Biochemist: The target is the chaperone NapD from Enterobacterales: MSNEMWHVCGLVVQAKPEAVPAVAEALAAMPETEVAATEQEKGKLVVVMQSEDSNALLDRIESARNVAGVLAVSLVYHQQDEQGEDTP

The starting antibody Fv, numbered sequentially along each chain, is: VH: QVQLVQSGAEVKKPGSSVKVSCKASGGDDDPLVMHWVRQAPGQGLEWMGIIIFLPDKAYYNQRFKGRVTITADESTSTAYMELSSLRSEDTAVYYCARNGLSSIMSPGLDVWGQGTLVTVSS VL: DIVMTQTPLSLSVTPGQPASISCRSSQSVVFGNRYTFLHWYLQKPGQSPQLLIYEVSNRFSGVPDRFSGSGSGTDFTLKISRVEAEDVGVYYCMQSLHLPLTFGQGTKLEIK

Computed backbone of the complex, before any changes:
């Protein structure tokens, strides 16, 4: 029985500038989701999501794309970790 | 159309540093991230790292073991790659490239700079 | 790191004949059973790399339909149905699922 893989992904989210506060609130309310940074005047948010289930993570990313005011979601990195081992 | 314009070629001595710039201009979409990829003469492509323009966070290929520093100036849409303690094997063309925009189905590195030749010789 | 292995490393092709390039990844490059982060690039002599195929089989804008990609899991193929003189260069596969991003060694295509 293989162990579950822990997944971390970084996302850049684009939204209309006026929507950034509402988008940030909606994203932060999602499970295991952190809004790490925003730049409202440029309509940018940086979001980190985690899960032990890559399908759940994908569903959450898709939900982020559907938040009112979101124009785009781009995956900028993904990392998976076996049993919590550090990667360089 | 988005264009990535890099700084000009450089000749450096071993032990010194080089800093290459990459400015994004044009197009409707501001760059969100920038990658750096190098290619030694007659060799393949080697990914060096990625910068997220805000909050200016970078991730590196560990092969460079702290010799590479990638930074960004969001206000000018410019990314920088600095490689220190240069060796002759660092002679290469250095490219910046961006992710495709707008979805998890990103088309990969869809826009590339023209490349910057860095020659390391004594 | 995910190792990307291309075969062959070199091809000489008569114009009008097909070409096929294989790429194998050391680990799956599939995310969540839905997205496959495998892409193909062409670097023509003296030029920057250019995107040809993204996510296995999608032709990038402006890429001729004689280029096609296929595969799944860890095994991928780029095909050129009829090689033309402008197709000369080095072809790379690349995975973008895990950092560090990794390229295959390249396949040099020449006209014979």

Structural biologist: All the structures and binding effects we discuss are predicted by computation, not measured at the bench.

Biochemist: With H: and L: marking the antibody's heavy and light chains, does H:Y59D strengthen or weaken the complex?

Structural biologist: It is predicted to do neither. In CDR-H2, H:Tyr59 rests against NapD's Tyr77, whereas aspartate only grazes the target's Gln79. That aromatic contact seems dispensable. The starting sequence remains our working design.

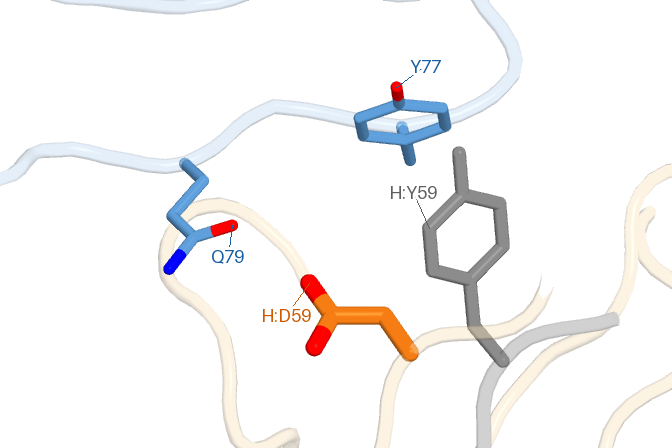
H:Y59D beside NapD's Tyr77 and Gln79, with the old side chain gray, the new one orange and target residues blue. Only one of the repeated predictions is pictured each time, with dashes for its possible hydrogen bonds; the text follows the consensus of the predictions, so the two can differ.

Biochemist: Is the L:H98L variant a weaker or stronger partner for the target?

Structural biologist: Stronger, by prediction. In CDR-L3, L:His98 touches and hydrogen-bonds to NapD's Gln80. Leucine gives up the bond but lies against both Gln79 and Gln80. Glutamine has a nonpolar stretch below its amide, so broader packing may outweigh the lost bond. The working design takes this swap.

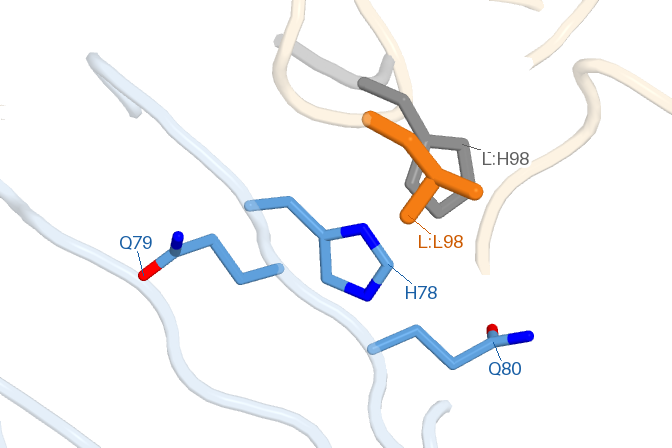
L:H98L with NapD's His78, Gln79 and Gln80.

Biochemist: Would L:L99H, next door, help or hurt the interaction?

Structural biologist: Hurt, the predictions say. L:Leu99 fits against NapD's Tyr77 and Gln79, and its backbone hydrogen-bonds to that of His78. Histidine keeps only Tyr77, while L:Leu98 loses the target's Gln79 and L:Phe31 its Leu57. Leucine probably seats the loop better along this strand, and it stays.

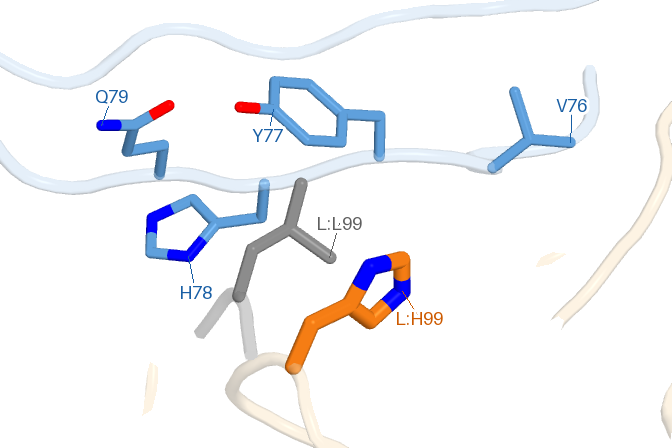
L:L99H with NapD's Val76, Tyr77, His78 and Gln79.

Biochemist: Do H:P55V and H:S103E together strengthen or weaken the complex?

Structural biologist: They strengthen the modelled complex. In CDR-H2, H:Pro55 touches NapD's Ala37, while valine reaches Ala36 and Val46, a nonpolar patch on the strands. In CDR-H3, H:Ser103 has no lasting contact, whereas H:Glu103 hydrogen-bonds through its backbone to the target's Arg65. The framework's H:Glu74 loses its salt bridge to NapD's Lys42. Both swaps enter the working design, and neither can be credited alone.

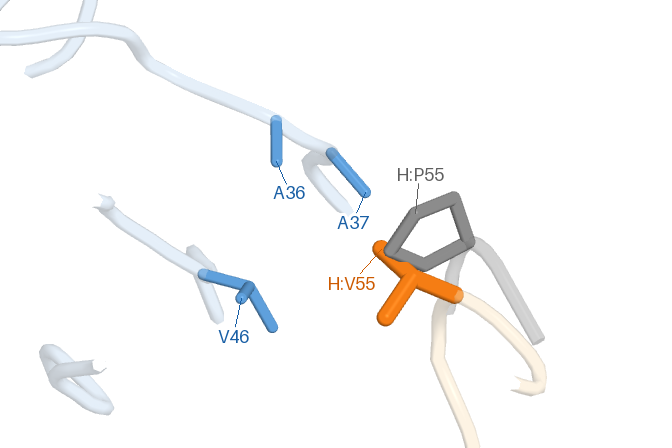
H:P55V with NapD's Ala36, Ala37 and Val46.

Biochemist: Is the L:F31T variant a weaker or stronger partner?

Structural biologist: Weaker, as computed. L:Phe31 in CDR-L1 nestles among NapD's Cys9, Ser54, Leu57, Leu58, Leu75 and His78, where helix meets strands. Threonine reaches only Leu58 and is probably too small for this largely hydrophobic site. Nearby, L:Arg34 trades the target's Leu58 and its Asp59 salt bridge for contact with Glu62, and H:Glu103 loses its hydrogen bond. Phenylalanine stays.

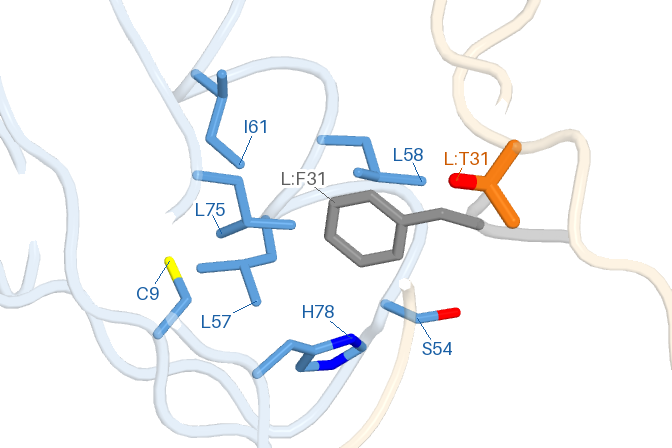
L:F31T with NapD's Cys9, Ser54, Leu57, Leu58, Leu75 and His78.

Biochemist: Would L:G32N help or hurt?

Structural biologist: It is expected to hurt. L:Gly32 in CDR-L1 just skims NapD's helix at Ser54, Asn55 and Leu58. Asparagine meets Asn55 and Leu58 more fully, but H:Leu54 loses the target's Thr38, H:Val55 its Val46 and H:Glu103 its Arg65. Added bulk here may shift the antibody at the heavy chain's expense. We keep glycine.

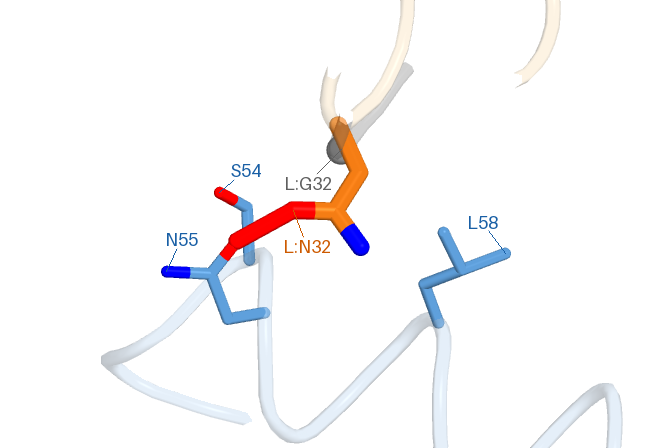
L:G32N with NapD's Ser54, Asn55 and Leu58.

Biochemist: Does H:L32V strengthen or weaken the complex?

Structural biologist: Neither, in the predictions. At this CDR-H1 position, both leucine and valine lean on NapD's Val12 and Lys44, so the shorter hydrophobic side chain seems sufficient. The bond from H:Glu103 to the target's Arg65 disappears without evident cost. The working design keeps leucine.

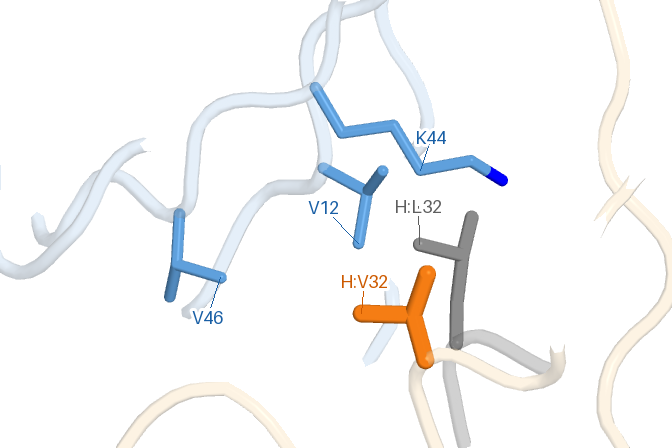
H:L32V with NapD's Val12, Lys44 and Val46.

Biochemist: Does H:S102G make a weaker or stronger partner?

Structural biologist: Stronger, it appears from the modelling. Serine and glycine make the same backbone hydrogen bond from CDR-H3 to NapD's Ser74, while H:Asp30 loses the target's Lys42 and H:Glu103 its Arg65. The contacts don't explain the gain, though glycine may let the loop adopt a less strained shape. The swap is carried forward.

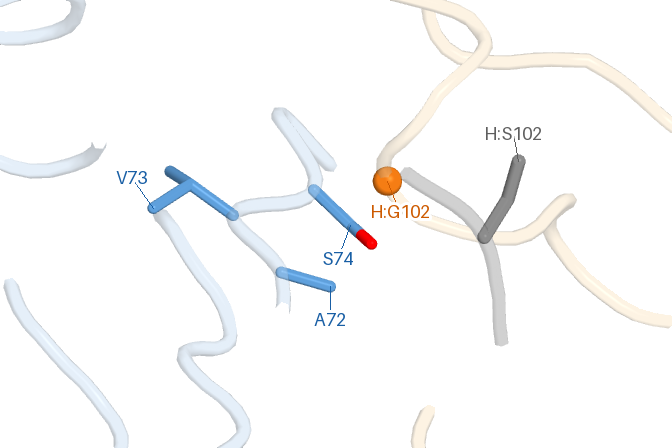
H:S102G with NapD's Ala72, Val73 and Ser74.

Biochemist: Would L:R34Y help or hurt the interaction?

Structural biologist: Neither, really, as modelled. L:Arg34 in CDR-L1 lies along NapD's Leu58 and forms salt bridges with Asp59 and Glu62. Tyrosine merely brushes Leu58. Salt bridges often barely repay the cost of stripping water from their charges, which may be the case here. Arginine stays.

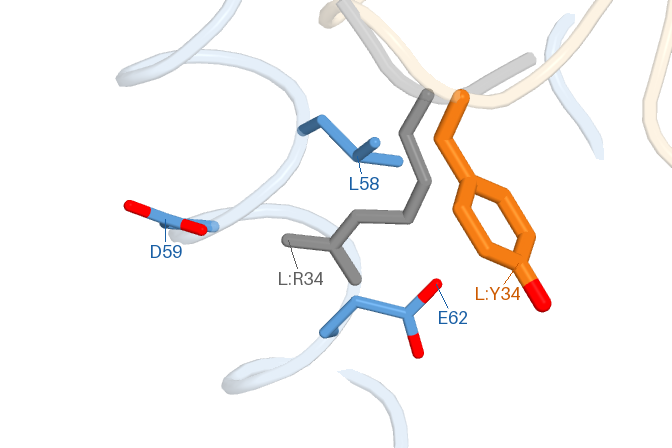
L:R34Y with NapD's Leu58, Asp59 and Glu62.

Biochemist: Does H:I52G strengthen or weaken the complex?

Structural biologist: Weakens it, by prediction. H:Ile52 in CDR-H2 covers Val46, Val76 and Tyr77 on NapD's strands. Glycine has no side chain and makes no persistent contact, which probably leaves a gap over that hydrophobic patch. The working design retains isoleucine.

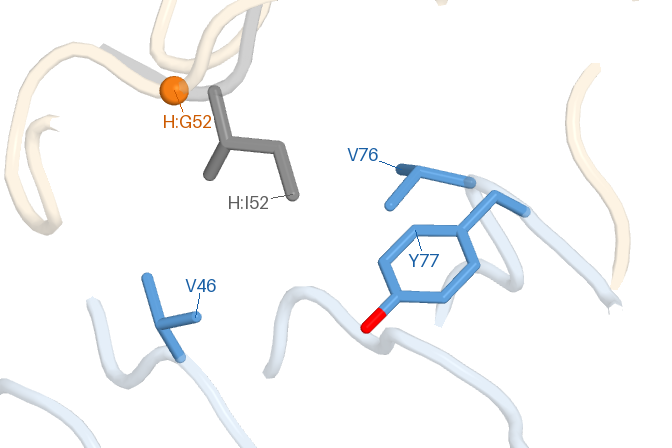
H:I52G with NapD's Val46, Val76 and Tyr77.

Biochemist: Is the L:F31Y variant a weaker or stronger partner?

Structural biologist: Apparently neither, as computed. In the current working design, L:Phe31 contacts NapD's Leu57, Leu58, Ile61, Leu75 and His78. Tyrosine keeps Leu58 and adds a hydrogen bond to the backbone of Ser54. Meanwhile H:Met105 gains contact with the target's Ser74, and L:Tyr35 settles against its Glu62. These additions may offset the lost packing. We keep phenylalanine.

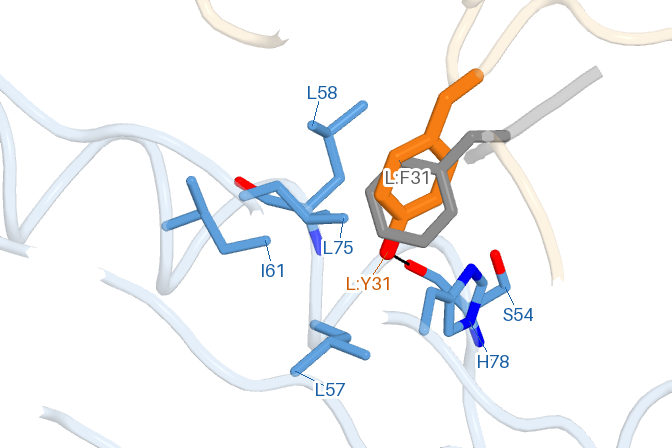
L:F31Y with NapD's Ser54, Leu57, Leu58, Ile61, Leu75 and His78.

Biochemist: Would H:M105D help or hurt?

Structural biologist: Hurt, according to the modelling. H:Met105 in CDR-H3 sits against Ile61 on NapD's helix. Aspartate finds no stable partner, although H:Ile104 picks up the Ile61 contact. A short, charged side chain is probably a poor match for this nonpolar surface. Methionine stays.

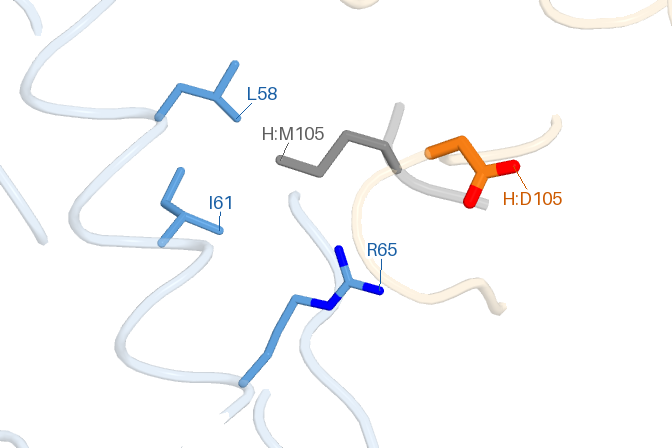
H:M105D with NapD's Leu58, Ile61 and Arg65.

Biochemist: Does H:G108L strengthen or weaken the complex?

Structural biologist: It is predicted to strengthen it. Neither residue at this CDR-H3 position keeps contact with NapD, and L:Phe31 loses the target's Leu57, so the contacts offer no explanation. Leucine might steady the loop from within the antibody, but that is conjecture. It joins the working design.

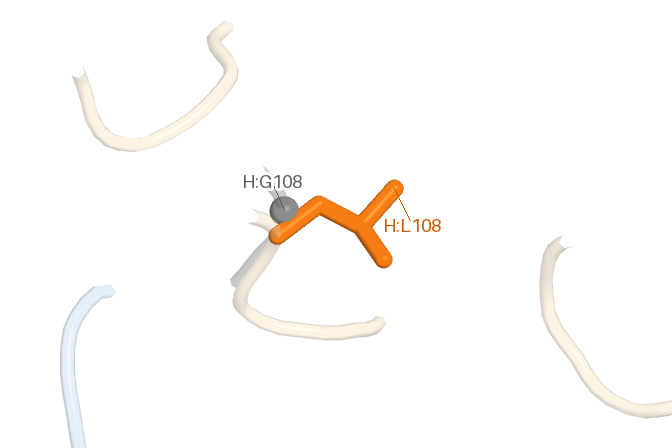
H:G108L, with no target residue near enough to be drawn.

Biochemist: Is the L:F31L variant a weaker or stronger partner?

Structural biologist: Neither, the predictions suggest. L:Phe31 now touches NapD's Cys9, Ser54, Leu58, Ile61 and His78. Leucine holds on to Ser54, Leu58 and His78, so it still spans helix and strand. Nonpolar bulk seems to matter more here than an aromatic ring. The working design is unchanged.

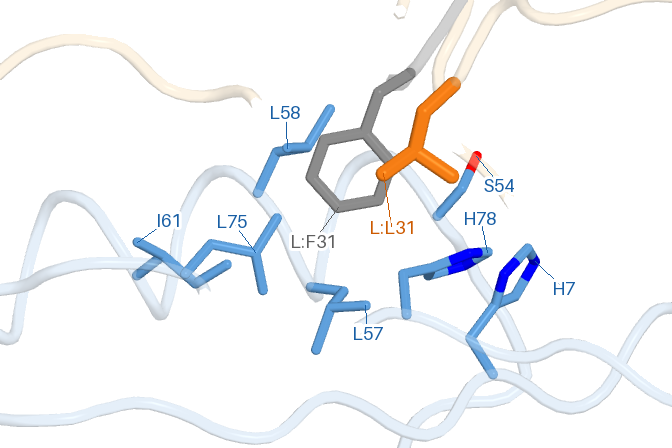
L:F31L with NapD's Ser54, Leu57, Leu58, Ile61, Leu75 and His78.

Biochemist: Would H:N99L help or hurt the interaction?

Structural biologist: It is expected to do neither. Asparagine and leucine both meet NapD's Val76 from CDR-H3. H:Asp30 gains a salt bridge to the target's Lys42, H:Leu32 reaches its Gln14 and L:Phe31 regains its Leu57. However, H:Ile52 loses NapD's Val46 and Tyr77, and H:Val55 its Ala36. The gains and losses may cancel. Asparagine stays.

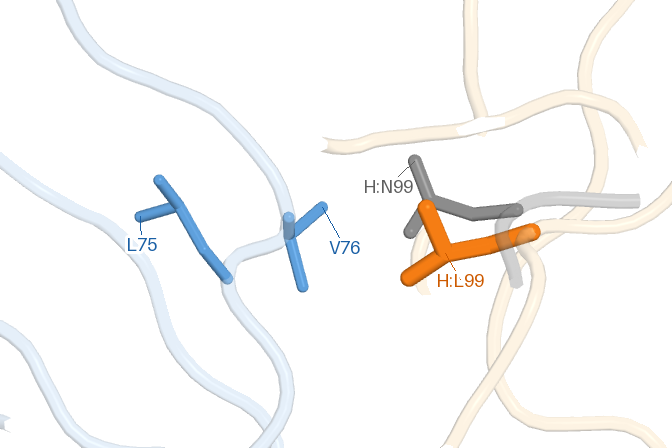
H:N99L with NapD's Leu75 and Val76.

Biochemist: Which variant ranks highest overall?

Structural biologist: The one combining H:P55V, H:S102G, H:S103E, H:G108L and L:H98L. It is predicted to be a far better partner than the start, and its interface is modelled with confidence: VH: QVQLVQSGAEVKKPGSSVKVSCKASGGDDDPLVMHWVRQAPGQGLEWMGIIIFLVDKAYYNQRFKGRVTITADESTSTAYMELSSLRSEDTAVYYCARNGLGEIMSPLLDVWGQGTLVTVSS VL: DIVMTQTPLSLSVTPGQPASISCRSSQSVVFGNRYTFLHWYLQKPGQSPQLLIYEVSNRFSGVPDRFSGSGSGTDFTLKISRVEAEDVGVYYCMQSLLLPLTFGQGTKLEIK

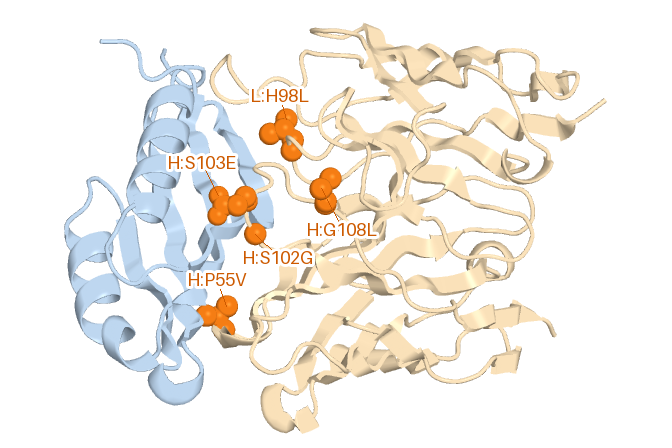
The whole final complex, with NapD pale blue, the antibody pale orange and side chains that differ from the start as orange spheres.

Biochemist: So what does NapD want from a binder?

Structural biologist: The predictions favor hydrophobic cover for its strands and the adjoining helix. That means H:Ile52 over the target's Val46, Val76 and Tyr77, H:Met105 against its Leu58 and Ile61, and L:Leu98 and L:Leu99 along its strand from Tyr77 to Gln80. Where helix meets strands, they favor a large side chain such as L:Phe31, with tyrosine or leucine about as good.

They also favor H:Gly102 and H:Leu108, possibly for loop shape, and H:Val55 with H:Glu103 as a pair. H:Leu32, H:Tyr59, H:Asn99 and L:Arg34 each tolerate the one replacement tried. They argue against removing the side chain of H:Ile52, putting aspartate in place of H:Met105, shrinking L:Phe31 to threonine, enlarging L:Gly32 to asparagine, or using histidine instead of L:Leu98 or L:Leu99.